# Reshaping a minibinder against the Granulicella ATP10 protein

Our target is the ATP10 protein from Granulicella.

Target sequence: MFRTLTHLVCAASLLSAFALPAQSIPAVHTEALAGNQVNLPDDLHGHTAILVIGFSRGSQDEVAAWGKRLAADYNGSPTVQYYELAMLASVPRPLRGFVTRSMKKSVPERAHAHFLPIITGEDAWRALARYKGGDSAYLLVVDSTGTVRWQTQGPATDGTAQELRRHLP

Starting binder: QSLADLIDTFWYFMKNGANSRESRRRFRRRLRRLRRELAGDEDSEEEKEFIEAALDYLDELDEEEDR

Backbone model:
């Protein structure tokens, strides 16, 4: 009697911890650093997307390291797109031009077409990424409709890149 | 003092200190000191432009708080 009741409570608790509702990204309408317009999820055109998100200036090195690996692994992929998102909502509008010019100098040119300044919706992005503060890079795997399928954070390593690949089609 | 360093400092201020008049006052003093230090430096025009825009924005914040 007691063992059966205890196991039921534990099982219910574990299932509740993993039962999260599906969530969609906010619509993105922005100009990438290269000057090209990007509209997400519409521009995915049936691809799965990897979104690498920086919430702070200090996340730049980890975001760049992910961007380099994603370019090596997925550039020209028929099934996967990738983007780097920089959250700039805390930068006042009169100062944003200075920030984007600085980013063009520090971001490798090969990444400019995939590097997106994000001005609105940062609270929603923080929620989707399960943002914890600090300077980690955050990753989302997003299906072609904009639904988040997987989330992680931290540096680009062979281990984390291999884990990421397991969540792609 | 590079533009990237100024942006890092301002971004940190915006996330941590922009809601406090005391912090805005200290940051304004820091920006004015940097402006003086860069006076006559012909290679720092973008940094000077950033400092002027940041000072104007701090004035805007103080005006909004005074409403």
């Amino acid at each position: 009697m007691f063992r059966t009741l205890t196991h039921l409570v534990c099982a219910a608790s574990l299932l509740s911890a993993f039962a999260l509702p599906a969530q969609s990204i906010p619509a993105v309408h922005t100009e990438a650093l290269a000057g090209n317009q990007v509209n997400l999820p519409d521009d995915l055109h049936g691809h799965t997307a990897i979104l690498v998100i920086g919430f702070s200036r200090g996340s730049q090195d980890e975001v760049a390291a992910w961007g380099k690996r994603l370019a090596a692994d997925y550039n020209g992929s028929p099934t996967v797109q990738y983007y780097e998102l920089a959250m700039l909502a805390s930068v006042p509008r009169p100062l944003r031009g200075f920030v984007t010019r600085s980013m063009k100098k520090s971001v490798p040119e090969r990444a400019h077409a995939h590097f997106l300044p994000i001005i609105t919706g940062e609270d929603a992005w923080r929620a989707l990424a399960r943002y914890k503060g600090g300077d980690s890079a955050y990753l989302l795997v997003v299906d072609s409709t904009g639904t988040v399928r997987w989330q992680t954070q931290g540096p680009a390593t062979d281990g984390t890149a291999q884990e990421l690949r397991r969540h792609l089609p | 003092q590079s533009l990237a360093d100024l942006i890092d400092t301002f971004w940190y201020f915006m996330k941590n200190g922009a809601n406090s008049r005391e912090s805005r006052r200290r940051f304004r003093r820091r920006l004015r000191r940097l402006r003086r230090e860069l006076a006559g430096d012909e290679d720092s025009e973008e940094e000077k432009e950033f400092i002027e825009a940041a000072l104007d924005y701090l004035d805007e914040l103080d005006e909004e708080e005074d409403r």

Every structure here is computed, and every effect on binding is judged from those predictions rather than measured.

## Round 1: A4L+A53P

Once A4L+A53P is made, the binder is predicted to grip far more loosely than the starting design, which remains our reference, the best so far. Both alanines only graze the target, A4 at R57 and S102, A53 at L95 and F98. Afterwards, no reliable bound arrangement emerges. Proline may disrupt the binder's third helix, though we cannot separate its effect from the leucine's.

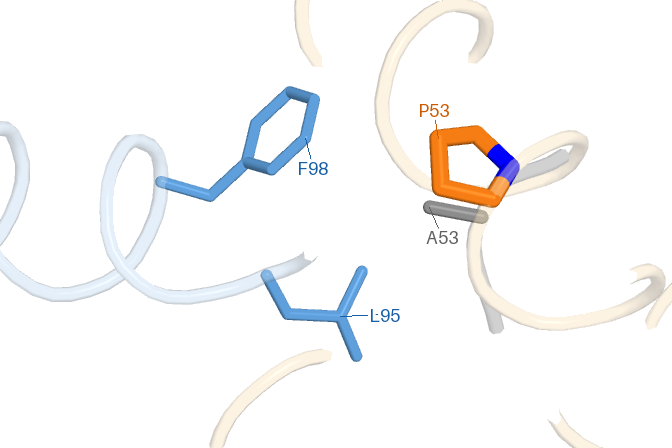
A53P beside target L95 and F98, with the old side chain gray, the new one orange and target residues blue. In every panel, a dashed line is a polar contact in that particular model; the description keeps to bonds found in a majority of the models.

## Round 2: F10L+E49A

F10L+E49A likely makes the binder tighter than the reference. In the first helix, leucine keeps the phenylalanine's contact with target L95 but lets go of P92. In the third, alanine rests against target F98, as glutamate did. Elsewhere, binder I7 leaves F98, and binder W11 loses its hydrogen bond to target S90.

Those losses hardly explain a gain; perhaps removing a charge beside an aromatic ring helps. We carry both replacements forward.

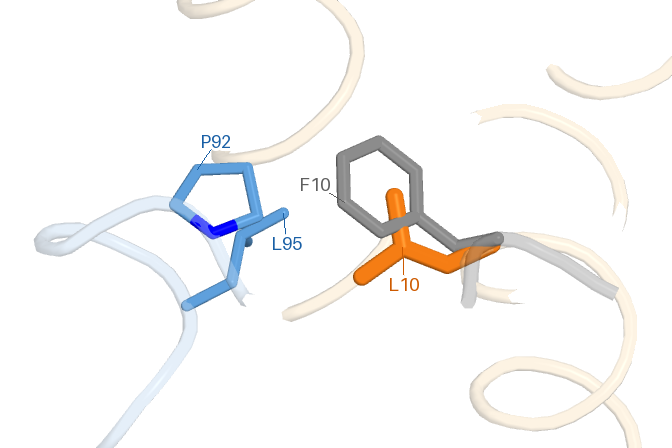
F10L with target P92 and L95.

## Round 3: I7M+D8E

Variant I7M+D8E behaves in the prediction as a severely compromised binder, so we discard it. Methionine extends this first-helix position's reach from target V99 to F98 and S102, and binder K15 gains a salt bridge to target E122. But glutamate, while still touching target R57, loses the salt bridge aspartate made. Side-chain length may matter for that pairing, or methionine may fit poorly despite its extra contacts.

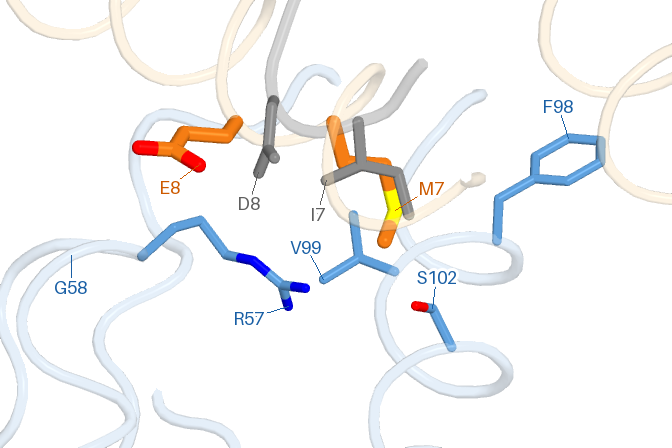
I7M+D8E among target R57, F98, V99 and S102.

## Round 4: L3F+E46Y

L3F+E46Y, applied to the reference, yields a far looser predicted binder, and we leave it behind. Binder L3 and E46 approach target F98 from different helices, and E46 also forms salt bridges with target R101 and K105. The variant cannot be placed with confidence. Added rings might crowd F98, and tyrosine offers the basic residues no negative charge.

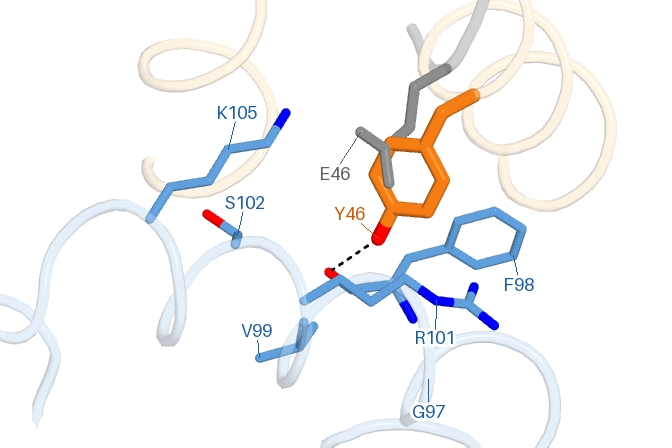
E46Y near target F98, R101 and K105.

## Round 5: I7E+W11D

With I7E+W11D in place, we expect a much looser grip, and the reference stands. Glutamate at position 7 looks productive: it keeps target V99 and adds a salt bridge to R57 and a hydrogen bond to S102. Now consider position 11. Tryptophan covers target S56, R57, L88 and V91, whereas aspartate reaches only R57. The new polar contacts apparently cannot repay the lost hydrophobic cover.

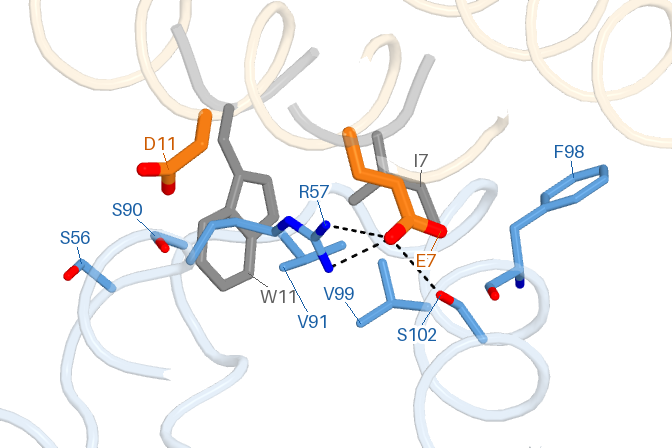
I7E+W11D with target R57, V91, V99 and S102.

## Round 6: E46M

E46M likely loosens binding relative to the reference, so glutamate stays. Methionine still lies against target F98 and touches R101, but cannot form the salt bridges to R101 and K105. Because this replacement comes alone, we can infer that this charged edge of the site prefers a polar partner to a greasy one.

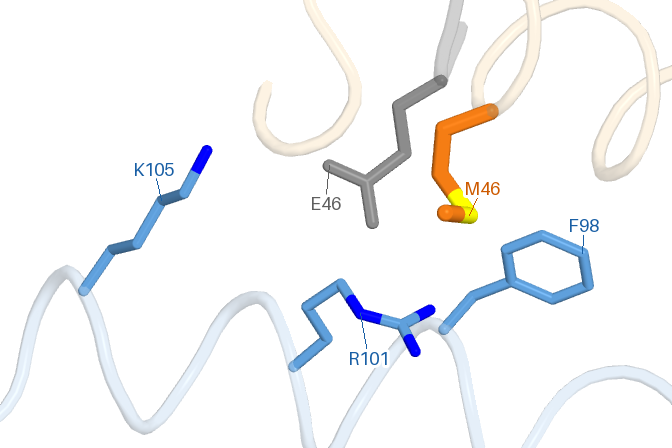
E46M facing target F98, R101 and K105.

## Round 7: M14I+E46W

Variant M14I+E46W is modelled as a badly compromised binder and is dropped. In the reference, first-helix M14 leans on target P92; in the variant, the whole docking is uncertain. Tryptophan puts an uncharged, bulky ring where glutamate paired with target R101 and K105. That is a plausible cause, though this round does not isolate it.

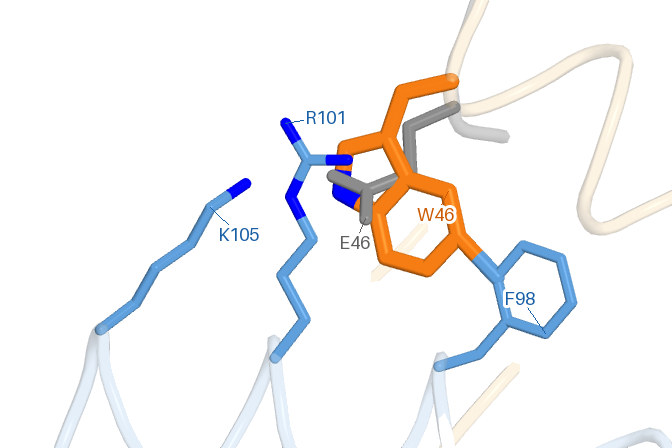
E46W alongside target F98, R101 and K105.

## Round 8: D8N+E46Y

Applying D8N+E46Y gives a far looser binder in the calculation, leaving the reference unchanged. Asparagine removes the charge that pairs with target R57, and tyrosine removes the one facing R101 and K105. We have no trustworthy complex to inspect, but neutralizing both helices' salt-bridge partners may cost the binder its orientation.

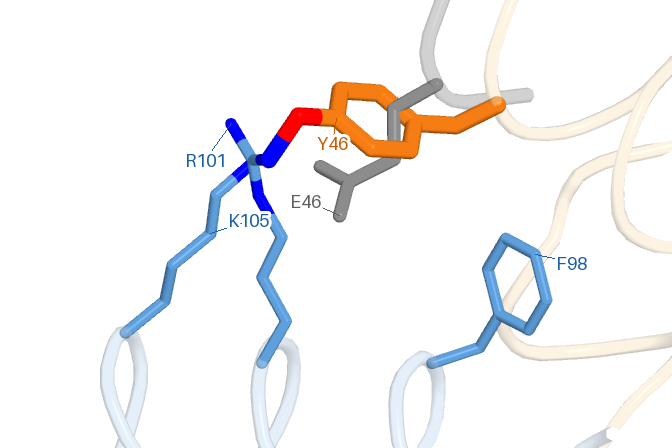
E46Y with target F98, R101 and K105.

## Round 9: W11F

Once W11F is made, the binder is expected to hold the target more tightly than the reference does. Phenylalanine keeps target R57 and V91, gives up S56 and L88, and picks up V99. Meanwhile, binder A53 slips away from target F98. The smaller ring probably settles better between the valines while still lying against the arginine. This becomes our reference.

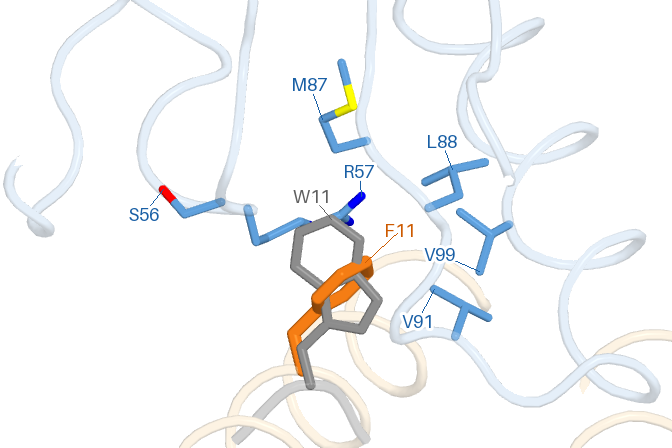
W11F among target S56, R57, L88, V91 and V99.

## Round 10: L10R+Y57D

L10R+Y57D likely makes a far looser binder, and we keep neither replacement. Binder L10 sits on target L95, and binder Y57, in the third helix, on target P92. With charges at both positions, no dependable binding mode appears. Leucine and proline have no side-chain groups to satisfy a charge, so covering them this way is presumably costly.

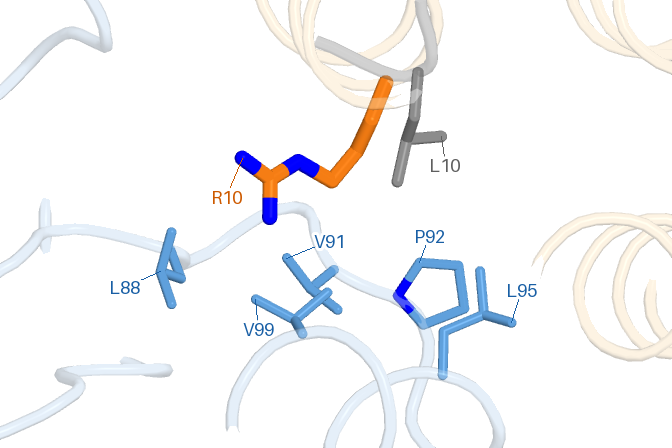
L10R near target V91, P92 and L95.

## Round 11: F50W+A54Q

Variant F50W+A54Q comes out as a greatly weakened binder in the prediction, so we set it aside. On the third helix, F50 meets target L95 and F98, and A54 also meets L95. Both replacements add bulk, and glutamine adds polarity. There may be too little room, although the variant's placement is too uncertain to show a clash.

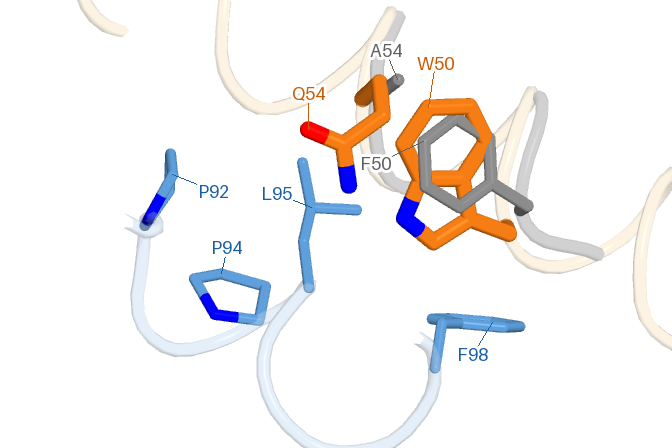
F50W+A54Q laid onto the earlier design's pose, with target P92, P94, L95 and F98.

## Round 12: F11D

F11D, applied to the reference, yields a looser predicted binder. Aspartate touches target R57 but abandons V91 and V99, and binder A54 loses target L95. You might expect an acid to suit a neighbouring arginine, yet no salt bridge appears. The main job here seems to be covering the valines, and we retain phenylalanine.

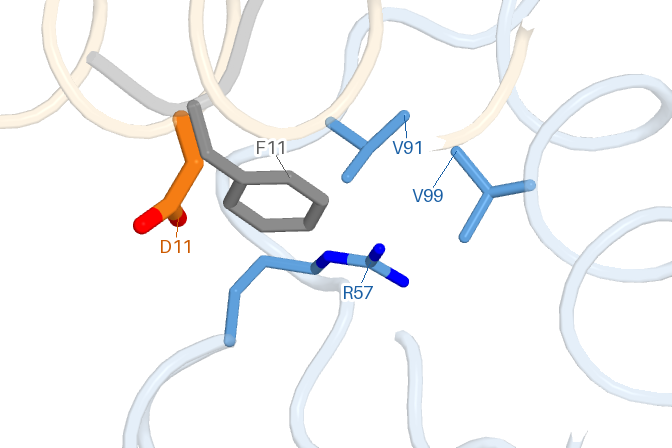
F11D beside target R57, V91 and V99.

## Round 13: M14L+E46Q

After M14L+E46Q, the binder is predicted to grip about as tightly as the reference, which we keep. Leucine preserves methionine's contact with target P92. Glutamine loses the salt bridges and only skims target F98, R101 and K105, while binder A54 leaves target L95.

So those bridges appear dispensable in this combination. A polar residue shaped like glutamate may be tolerated, or the leucine may offset a loss.

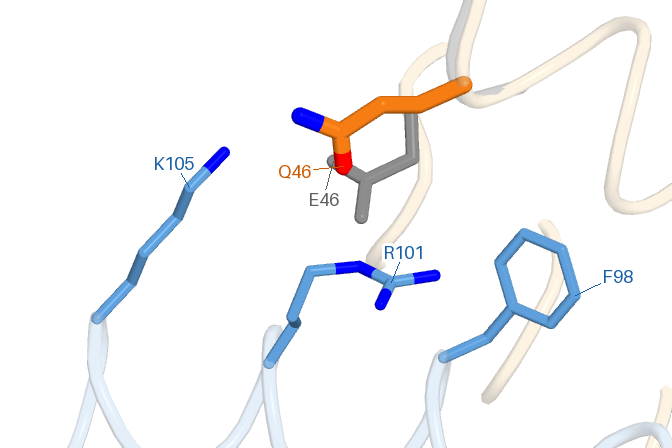
E46Q facing target F98, R101 and K105.

## Round 14: I7V+M14I

I7V+M14I likely tightens binding relative to the reference, and we adopt both replacements. Valine maintains isoleucine's contacts with target R57 and V99 using a smaller side chain. At position 14, the contact moves from target P92 to S90. The first helix may now seat more comfortably, but the contacts don't tell us why, or which replacement deserves credit.

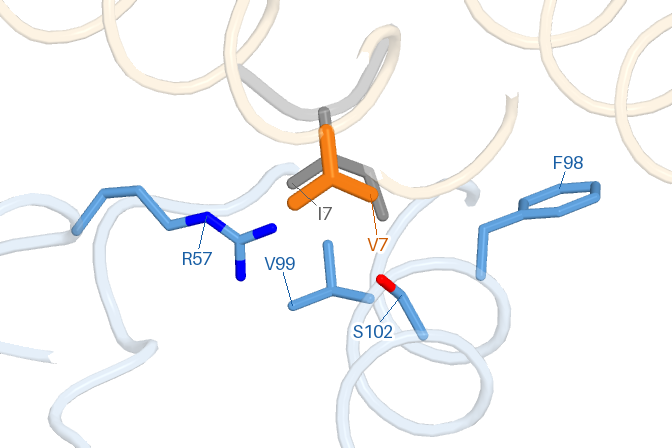
I7V with target R57, F98, V99 and S102.

## Round 15: L3Y

Variant L3Y behaves as a weaker binder when modelled, so leucine stays. Tyrosine keeps target F98 and S102 and adds hydrogen bonds to R101 and the backbone of F98. However, binder V7 loses target V99, and binder E46 loses F98. Accommodating the ring seems to disturb packing worth more than the new bonds.

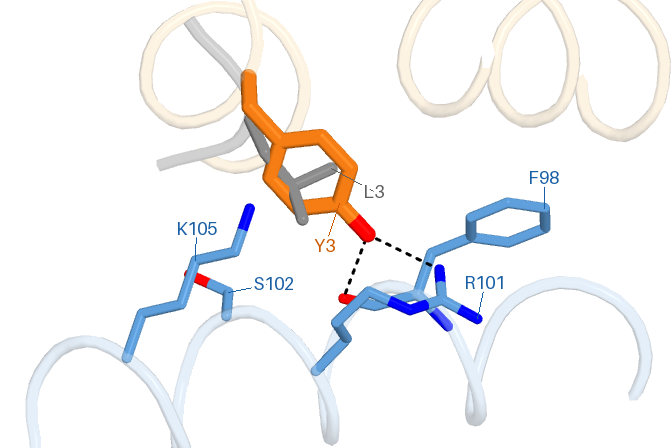
L3Y near target F98, R101 and S102.

## Round 16: F50L+D59T

Introducing F50L+D59T produces a much looser predicted binder with no convincing docked position, and we pass it over. In the reference's third helix, F50 spans target L95 and F98, while D59 makes no lasting target contact. Losing the ring is the natural suspect, but threonine could also unsettle the helix.

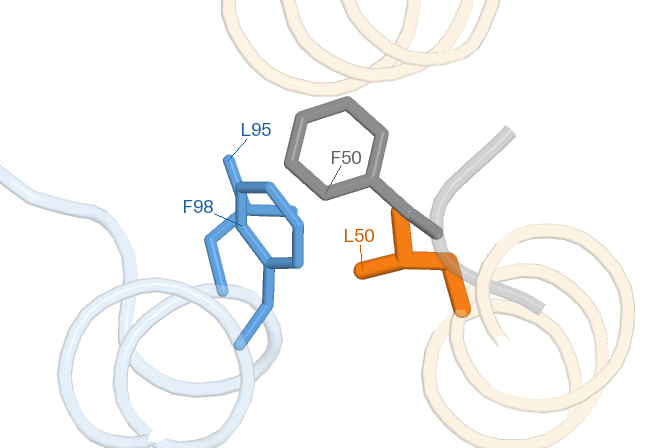
F50L beside target L95 and F98.

## Round 17: D8F+A49Y

Once D8F+A49Y is made, the computed grip is far looser than the reference's, and neither replacement is kept. Phenylalanine cannot reproduce aspartate's salt bridge to target R57, and tyrosine demands much more space than alanine beside target F98. Either could be responsible; the complex is too uncertain to say.

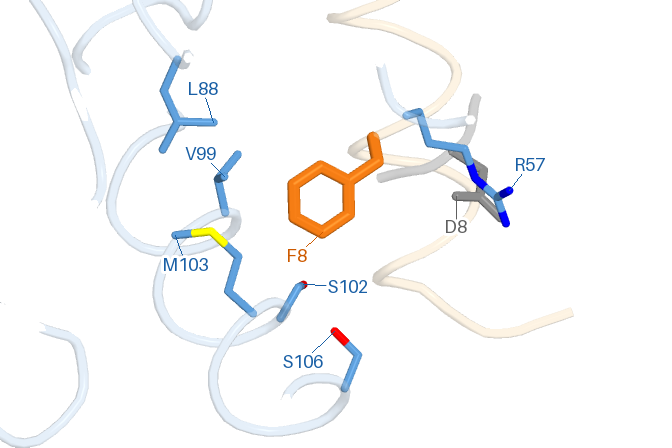
D8F among target R57, V99, S102 and M103.

## What this target wants

The best design carries I7V+F10L+W11F+M14I+E49A. It has a confidently modelled interface and is predicted to bind far better than the start.

Final binder: QSLADLVDTLFYFIKNGANSRESRRRFRRRLRRLRRELAGDEDSEEEKAFIEAALDYLDELDEEEDR

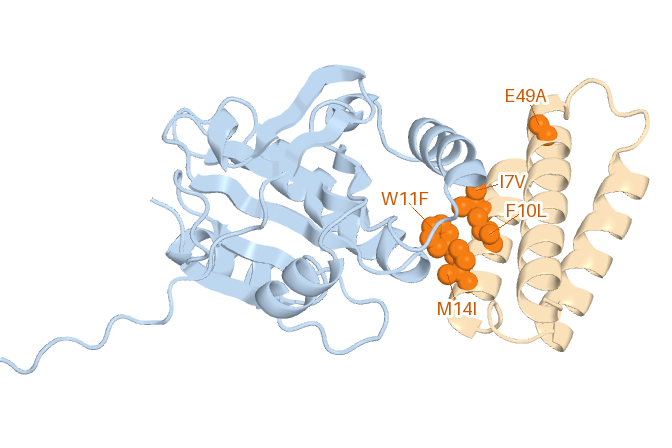
The final complex, with the target pale blue, the binder pale orange and side chains that differ from the start as orange spheres.

The predictions favor moderately sized hydrophobic residues along the binder's first helix: L3 against target F98 and S102, V7 against R57 and V99, L10 against L95, and I14 against S90. The clearest evidence is at position 11, where phenylalanine, covering target R57, V91 and V99, outperforms both tryptophan and aspartate.

On the third helix, they favor keeping F50 over target L95 and F98, small alanines at 49 and 54, and binder Y57 over target P92, although these preferences come from paired replacements. Around this nonpolar patch, binder D8 pairs with target R57, and binder E46 with target R101 and K105. Glutamine at 46 is tolerated, at least alongside M14L.

Finally, the predictions argue against charges over the hydrophobic patch, greasy or aromatic residues at the acidic positions, and proline or extra bulk on the third helix's binding face. They also caution against gaining a hydrogen bond at the expense of neighbouring packing.